The binder covers a patch on a histidine kinase/HSP90-like ATPase domain-containing protein from Pedobacter. This surface is made of helix and loop, with exposed hydrophobic side chains lying among aspartates and open backbone groups.

Target sequence: MTTIKNIHPLSAVVLFDLLKREFPDYINTKLDAMLNIDFVHVYNEINVLFPDIIAGTALTISVSDQEITITDNGPDNDFKTALLEEHLTNFIQMKAG

Starting binder, a 63-residue minibinder: SEEELIEFFSQMGVKEYIQFISRVREEVESPETLRFFENVDRGVRRKVRERQKGEIYALFSKQ

Predicted starting complex, target first:
């Protein structure tokens, strides 16, 4: 679980829109890939899915006025979700600060 | 043709292609031309994804 200060601050709605517009190309450029990436916005949470490589919800983003937290929903010691979380954290850090 | 462009762009590096299609979206004003390139883009991403599926799974499936 990773916690980021929400300095901007970003609302869940705004972050969801940013993620849908920009994150797929950001991470696909980093990975030299064309992964499908889906986002589901529910209340103050954003579920992030990588349907081609991970079953179900891979990462959950929780947004509050003070903090954005990223939860890894993968099995323990799953390198796929750890790598994906790292890129998601870097992207959000750029946008929230 | 659309299919020839899809084949051509699918051989390009991912970063180079993303930069190209992003520029098209920013600079092209014609709705007809934009629609054409959106169709091409959908085809390119699908073709690259199918080609990479085995490689991506192999990279991520064992550690």
């Amino acid at each position: 679980m990773t916690t980021i200060k929400n300095i901007h601050p970003l609302s869940a709605v705004v972050l969801f829109d940013l993620l849908k517009r920009e994150f797929p190309d950001y991470i696909n450029t980093k990975l030299d890939a064309m992964l499908n990436i889906d986002f589901v916005h529910v209340y103050n949470e954003i579920n992030v899915l990588f349907p081609d490589i991970i079953a179900g919800t891979a990462l959950t983003i929780s947004v509050s006025d003070q903090e954005i937290t990223i939860t890894d929903n993968g099995p323990d010691n799953d390198f796929k979700t750890a790598l994906l979380e790292e890129h998601l954290t870097n992207f959000i850090q750029m946008k929230a600060g | 043709s659309e299919e020839e462009l899809i084949e051509f762009f699918s051989q390009m590096g991912v970063k180079e292609y993303i930069q190209f299609i992003s520029r098209v979206r920013e600079e092209v004003e014609s709705p007809e031309t934009l629609r054409f390139f959106e169709n091409v883009d959908r085809g390119v991403r699908r073709k690259v994804r199918e080609r990479q599926k085995g490689e991506i799974y192999a990279l991520f499936s064992k550690q």

All structures and binding effects here are computed rather than measured, and may be mistaken. Each step mutates the template, the best binder so far, and is judged against it.

## Step 1: Positions 49 and 63

With Arg49Leu and Gln63Glu, the binder is expected to bind less tightly. In the template, Arg49 hydrogen-bonds to the target's Met34 backbone and Asn36 and forms a salt bridge with its Asp52, while Gln63 rests on its Phe79. Leucine cannot make those polar bonds, but the variant has no reliable pose, and either mutation could be responsible.

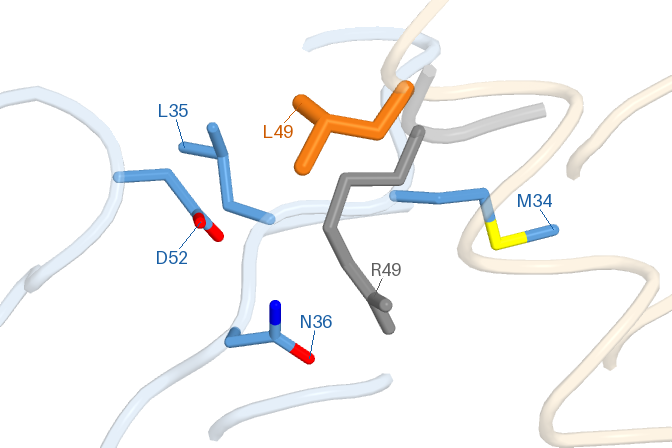
Arg49Leu near target Met34, Asn36 and Asp52, with the old side chain gray, the new one orange and target residues blue. Each close-up shows one of several predicted models, with close polar atoms joined by dashes; the text counts only contacts that most of the models share.

## Step 2: Position 54

Carrying Gly54Asp, the modelled complex appears more stable, and this variant becomes the template. Neither residue keeps contact with the target. Elsewhere, Tyr57 replaces Gln63 against the target's Phe79, and Phe60 gains contact with its Leu31 and a backbone hydrogen bond with its Lys80. Replacing a flexible glycine may steady the binder's third helix.

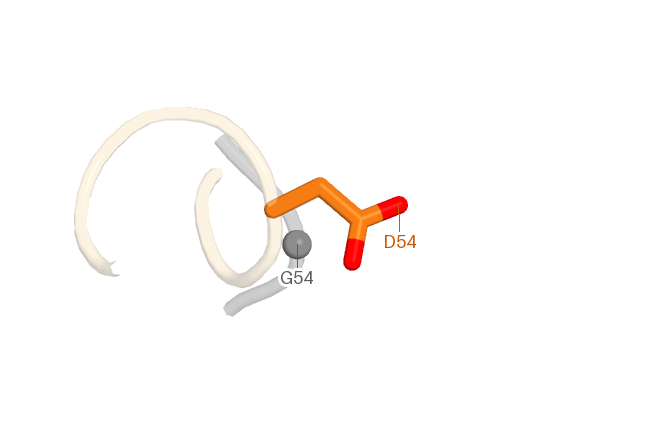
Gly54Asp, with no target residue near enough to draw.

## Step 3: Position 45

With Arg45Tyr, the binder's predicted hold loosens sharply, and no dependable pose emerges. Arg45 pairs with the target's Asp25 and lies against its Met34. Tyrosine has no positive charge, so losing the salt bridge is a likely cause.

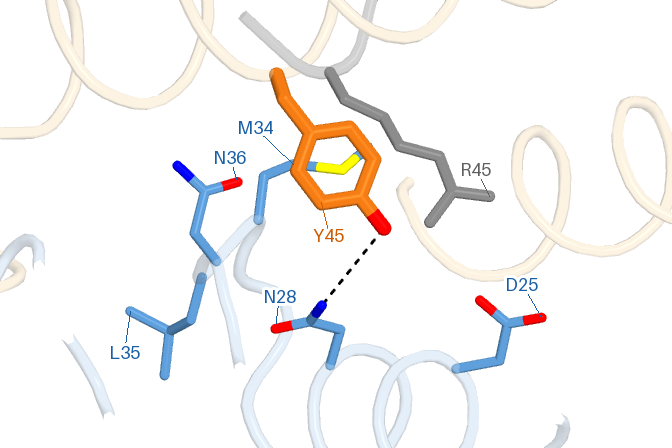
Arg45Tyr near target Asp25 and Met34.

## Step 4: Positions 14, 15, 48 and 51

Consider Val14Ala, Lys15Arg, Val48Met and Arg51Gln, which together improve predicted binding and are carried forward. Ala14 gives up the target's Met34 but bonds through its backbone to the target's Asp32. Arg15 keeps lysine's contact with the target's Thr29 and adds hydrogen bonds to that residue's backbone and to Asp32. Met48 touches the target's Met34 as valine did, and position 51 stays off the interface. No mutation can take sole credit.

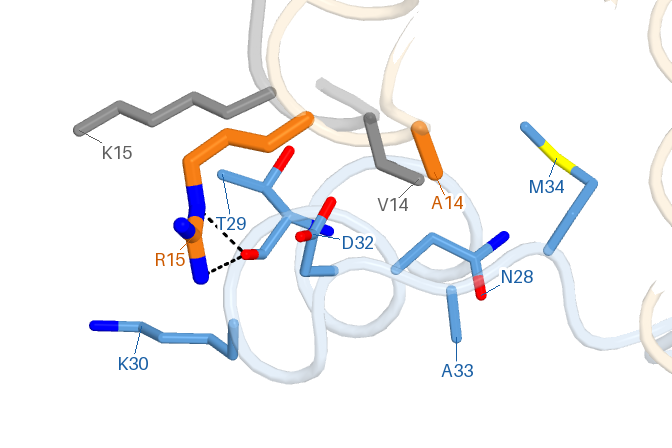
Val14Ala and Lys15Arg near target Thr29, Asp32, Ala33 and Met34.

## Step 5: Position 60

With Phe60Leu, the binder is expected to bind more tightly, giving a new template. Leucine keeps the contacts with the target's Leu35, Ile53 and Lys80 backbone, and trades its Phe79 for Leu84. Binder Leu59 now bonds to the target's Lys80, and Lys62 reaches its Asn77 and Phe79. The smaller side chain may let the binder's tail settle closer.

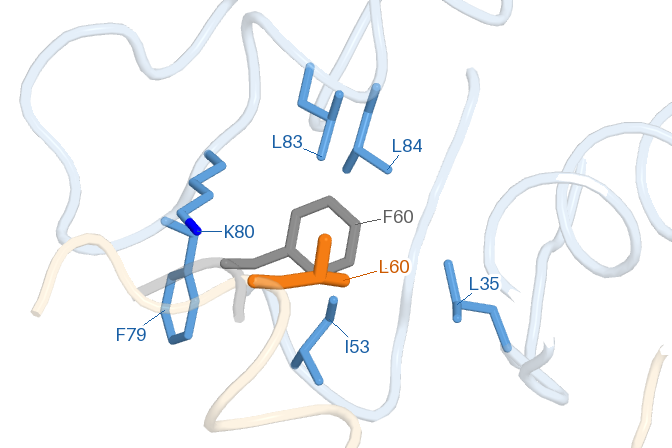
Phe60Leu among target Leu35, Ile53, Phe79 and Leu84.

## Step 6: Positions 18, 56, 59 and 60

Carrying Ile18Leu, Ile56Trp, Leu59Val and Leu60Met, the modelled complex appears much less stable. Leu18 swaps the target's Asp25 for Thr29, Trp56 spreads from its Leu35 onto Leu31 and Ala33, and Met60 leaves its Leu35. Val59 loses the target's Leu31 and Lys80, and binder Lys62 loses bonds to the target's Asn77 and Asp78. The tail seems to be dislodged, though the cause is not isolated.

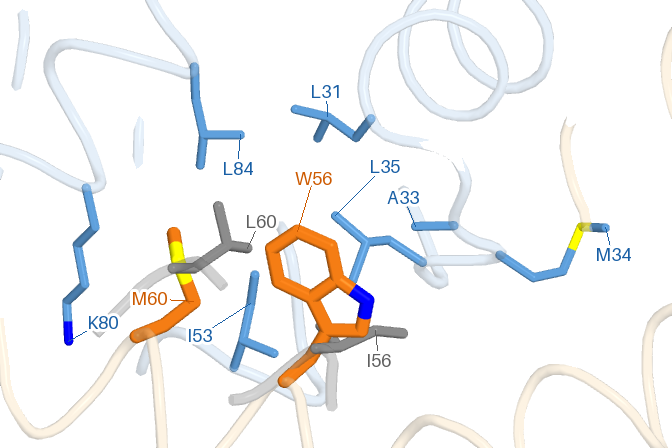
Leu60Met and Ile56Trp near target Leu31, Leu35 and Ile53.

## Step 7: Position 18

With Ile18Thr, the predicted grip weakens greatly. Isoleucine, in the binder's second helix, covers the target's Asp25, Asn28 and Met34, whereas threonine reaches only Asp25. The smaller, more polar side chain probably leaves this spot underfilled, and a regained salt bridge from Arg49 to the target's Asp52 does not compensate.

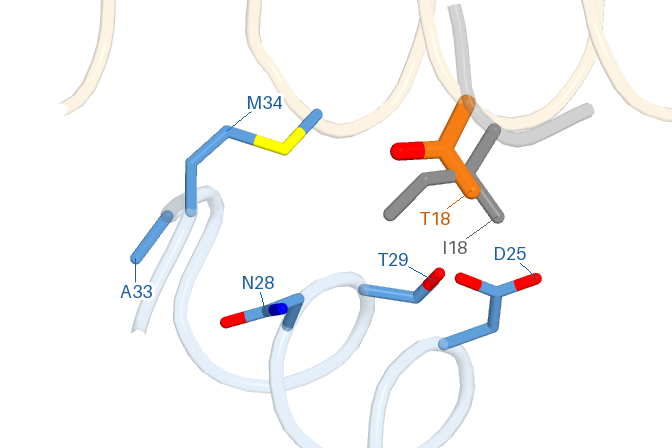
Ile18Thr near target Asp25, Asn28 and Met34.

## Step 8: Positions 15 and 49

Consider Arg15Glu and Arg49Pro, which make predicted binding far worse and leave the pose uncertain. Arg15 lies against the target's Thr29 and Asp32, and Arg49 against its Met34 and Asn36. Glutamate could repel the aspartate, and proline could disrupt the third helix.

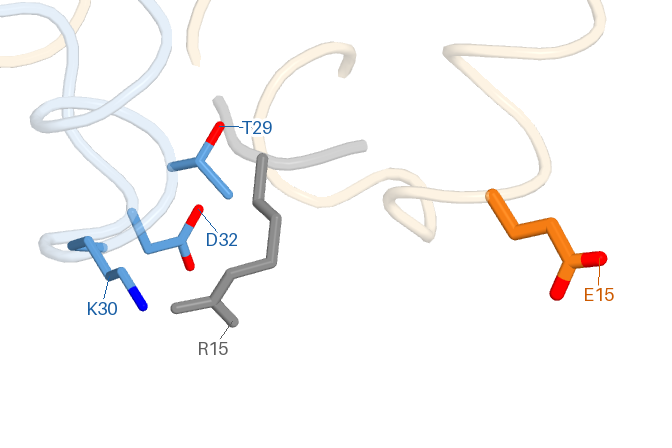
Arg15Glu near target Thr29 and Asp32, with the variant laid onto the template's pose.

## Step 9: Positions 15, 18, 49 and 62

With Arg15Asn, Ile18Thr, Arg49Val and Lys62Ala, the binder is expected to bind much less tightly. The pose shifts: Asn15 and Ala62 lose their hold on the target, Thr18 only grazes its Met34, and Val49 moves to its Leu35 and Asp52. The salt bridge from Arg45 also goes. Ile18Thr is costly even alone, so the others' share is unclear.

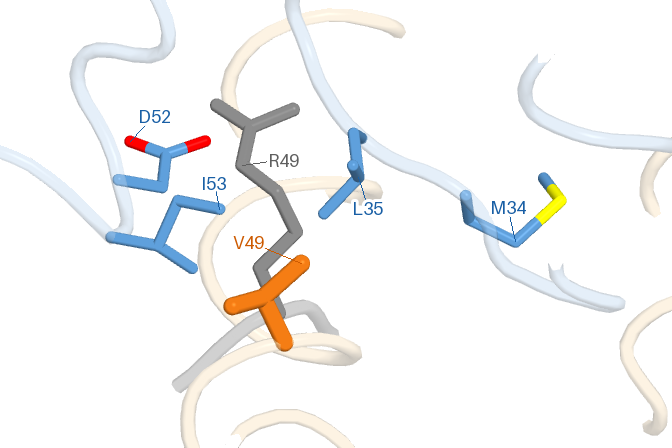
Arg49Val near target Leu35 and Asp52, with the old binder laid onto the new pose.

## Step 10: Position 60

Carrying Leu60Met, the modelled complex appears about as stable as the template, which stays. Methionine leaves the target's Leu35 but keeps its Ile53, Leu84 and the Lys80 backbone bond. A flexible hydrophobic chain seems an adequate substitute, which points to the other mutations, or their combination, in step 6.

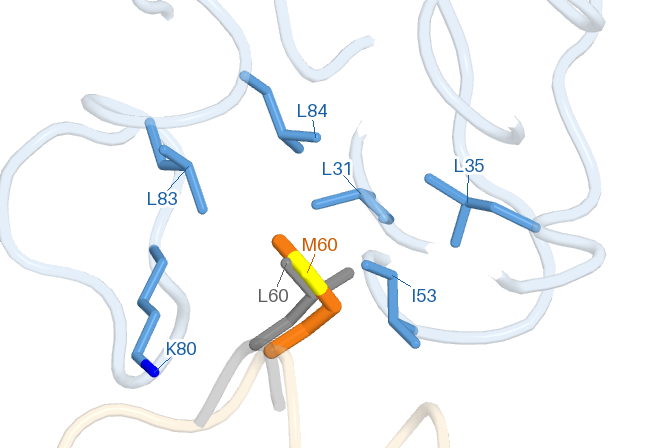
Leu60Met among target Leu35, Ile53, Lys80 and Leu84.

## Step 11: Position 22

With Ser22Asn, the predicted hold is essentially unchanged, and serine is retained. Serine only brushes the target's Asp25, while asparagine hydrogen-bonds to it. Such a bond may gain little over the bonds to water that it replaces.

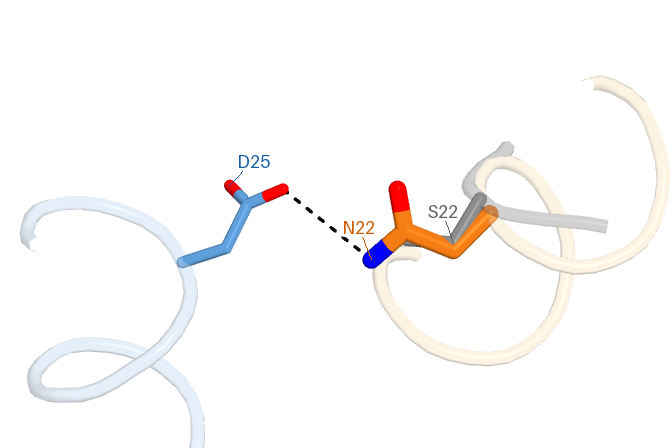
Ser22Asn beside target Asp25.

## Step 12: Positions 59 and 60

Consider Leu59Gln and Leu60Asn, which greatly worsen predicted binding, with no trustworthy pose. The leucines cover the target's Leu31, Leu35, Ile53 and Leu84. Polar amides are probably poor partners for this oily surface.

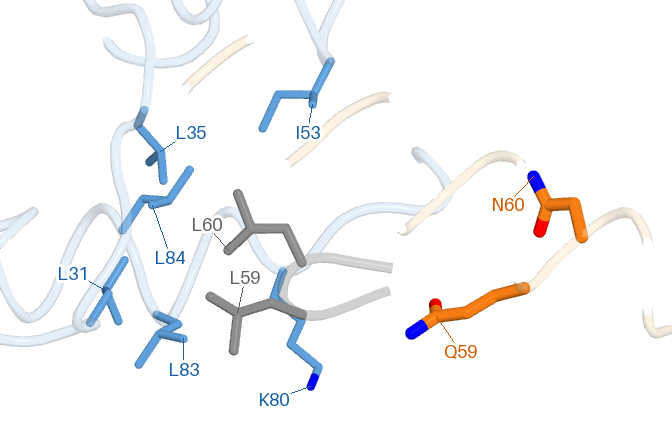
Leu60Asn and Leu59Gln near target Leu31, Leu35 and Ile53, with the variant laid onto the template's pose.

## Step 13: Position 15

With Arg15Glu alone, the binder is expected to bind far more weakly. Glutamate still touches the target's Thr29 but loses arginine's hydrogen bond to that backbone, and it puts a negative charge beside the target's Asp32. Repulsion is a plausible cause, and this mutation could be enough to explain step 8.

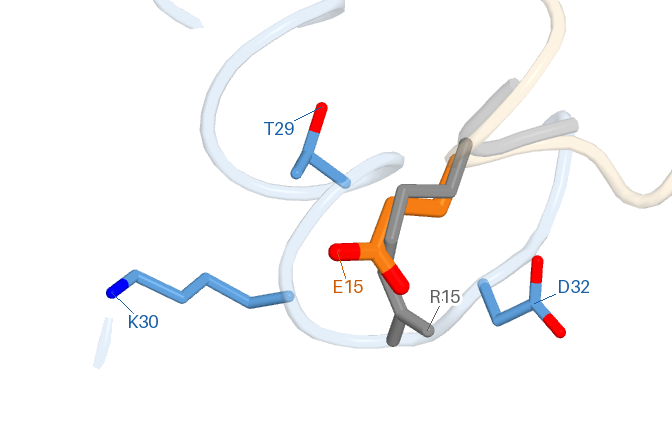
Arg15Glu near target Thr29 and Asp32.

## Step 14: Positions 49 and 60

Carrying Arg49Trp and Leu60Met, the modelled complex appears far less stable. Trp49 leaves the target's Met34 and Asn36 for its Asp52, Met60 loses its Leu35 and Leu84, and other tail contacts slip. Since Leu60Met alone is neutral, the bulky tryptophan is the likelier cause.

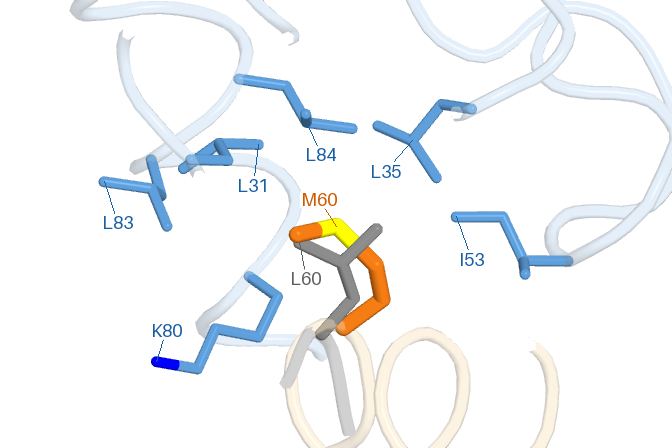
Leu60Met near target Ile53 and Lys80.

## Step 15: Position 49

With Arg49Gln, the predicted hold stays about the same, and arginine remains. Glutamine lies against the target's Met34 and Asn36 just as arginine does. In this template, a long, slender polar side chain seems to matter more than charge.

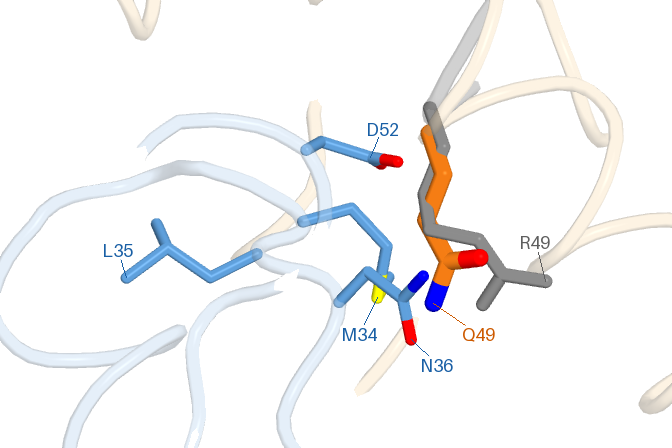
Arg49Gln near target Met34 and Asn36.

## Step 16: Positions 13 and 14

Consider Gly13Ser and Ala14Val, which improve predicted binding and enter the template. Serine, like glycine, only skims the target's Asp32. The restored valine keeps alanine's contacts and adds the target's Asn28 and Met34, although binder Ile18 loses Met34. Fuller packing may explain the gain, but the mutations arrive together.

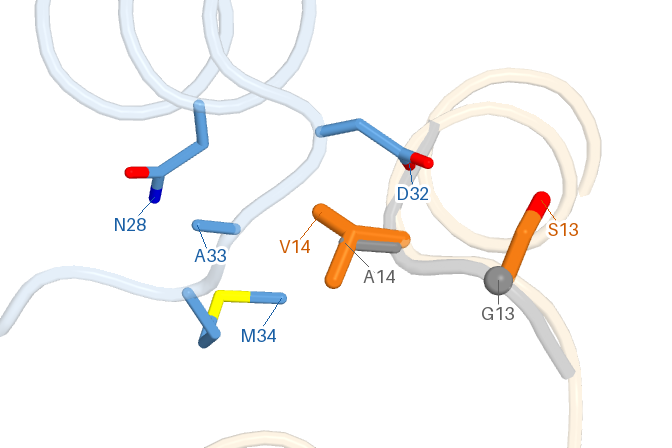
Ala14Val and Gly13Ser near target Asn28, Asp32, Ala33 and Met34.

## Step 17: Positions 13 and 46

With Ser13Gly and Arg46Lys, the binder is expected to bind about as tightly, so the template stands. Neither new residue keeps contact with the target. Arg15 gains a salt bridge to the target's Asp32, while Val14 loses its backbone bond there. Serine appears dispensable, which suggests that valine drives the gain in step 16.

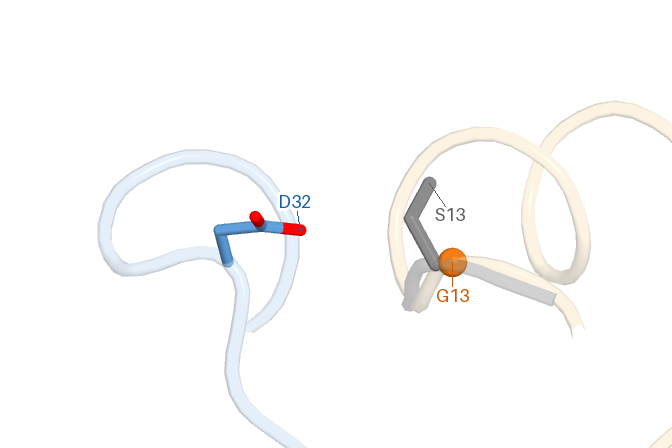
Ser13Gly beside target Asp32.

## Step 18: Positions 14, 18, 57 and 59

Carrying Val14Ile, Ile18Ser, Tyr57Ala and Leu59Ala, the modelled complex appears much less stable and has no convincing pose. Isoleucine adds bulk by the target's Met34, while the other mutations shorten side chains that cover its Asp25, Asn28, Phe79 and Leu31. Lost packing is a likely explanation, though individual effects cannot be separated.

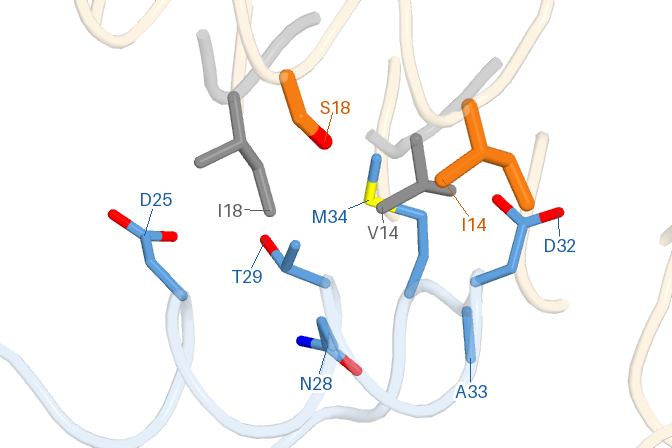
Val14Ile and Ile18Ser near target Asp25, Asn28 and Met34.

## Step 19: Position 60

With Leu60Tyr, the predicted hold loosens considerably. Tyrosine still meets the target's Ile53 and Lys80, but Tyr57 loses the target's Phe79, Leu59 its bond to Lys80, and Lys62 its bond to Asn77. The ring probably crowds the tail, consistent with leucine outperforming phenylalanine here.

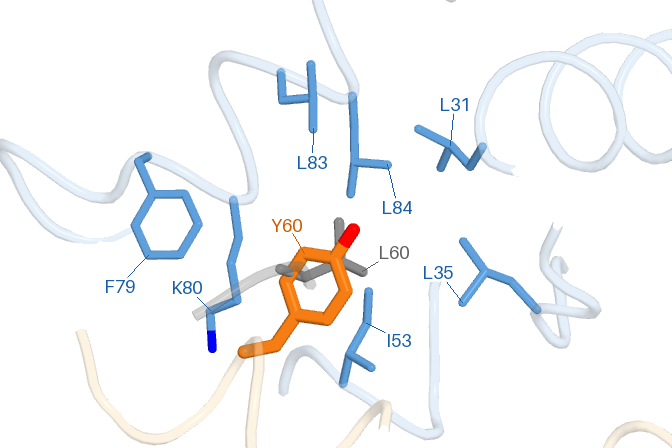
Leu60Tyr near target Ile53, Phe79 and Lys80.

## The resulting design

The best design is the template from step 16, with a confidently modelled interface and far better predicted binding than the start. It carries Gly13Ser, Lys15Arg, Val48Met, Arg51Gln, Gly54Asp and Phe60Leu.

Final sequence: SEEELIEFFSQMSVREYIQFISRVREEVESPETLRFFENVDRGVRRKMREQQKDEIYALLSKQ

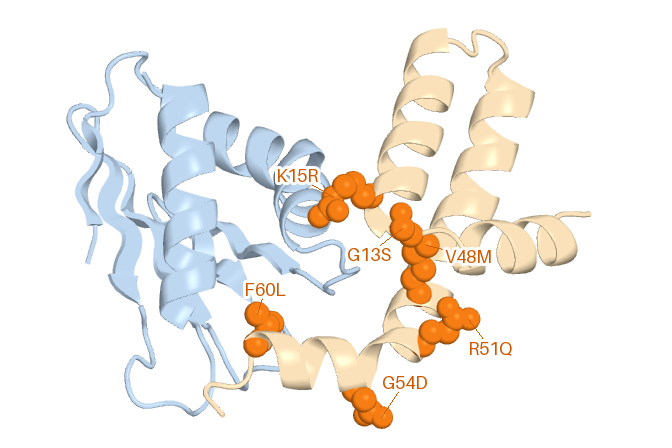
The final complex, with the target pale blue, the binder pale orange and side chains that differ from the start as orange spheres.

The predictions favor a binder that surrounds the target's Met34 and meets nearby aspartates with positive charge. In the second helix, that means valine at 14, a hydrophobic isoleucine at 18 and arginine at 15, beside the target's Asp32. In the third, they favor Arg45 against the target's Asp25, arginine or glutamine at 49, and aspartate over glycine at 54, away from the interface.

Toward the tail, they favor leucine at 59 and leucine or methionine at 60, against the target's Leu31 and Ile53. These sit alongside Tyr57 and Lys62, which hold the target's loop around Phe79, though neither is tested alone. The predictions argue against negative charge at 15, small polar residues at 18, tyrosine at 45, aromatic rings at 60 and probably 49, and making both 59 and 60 polar.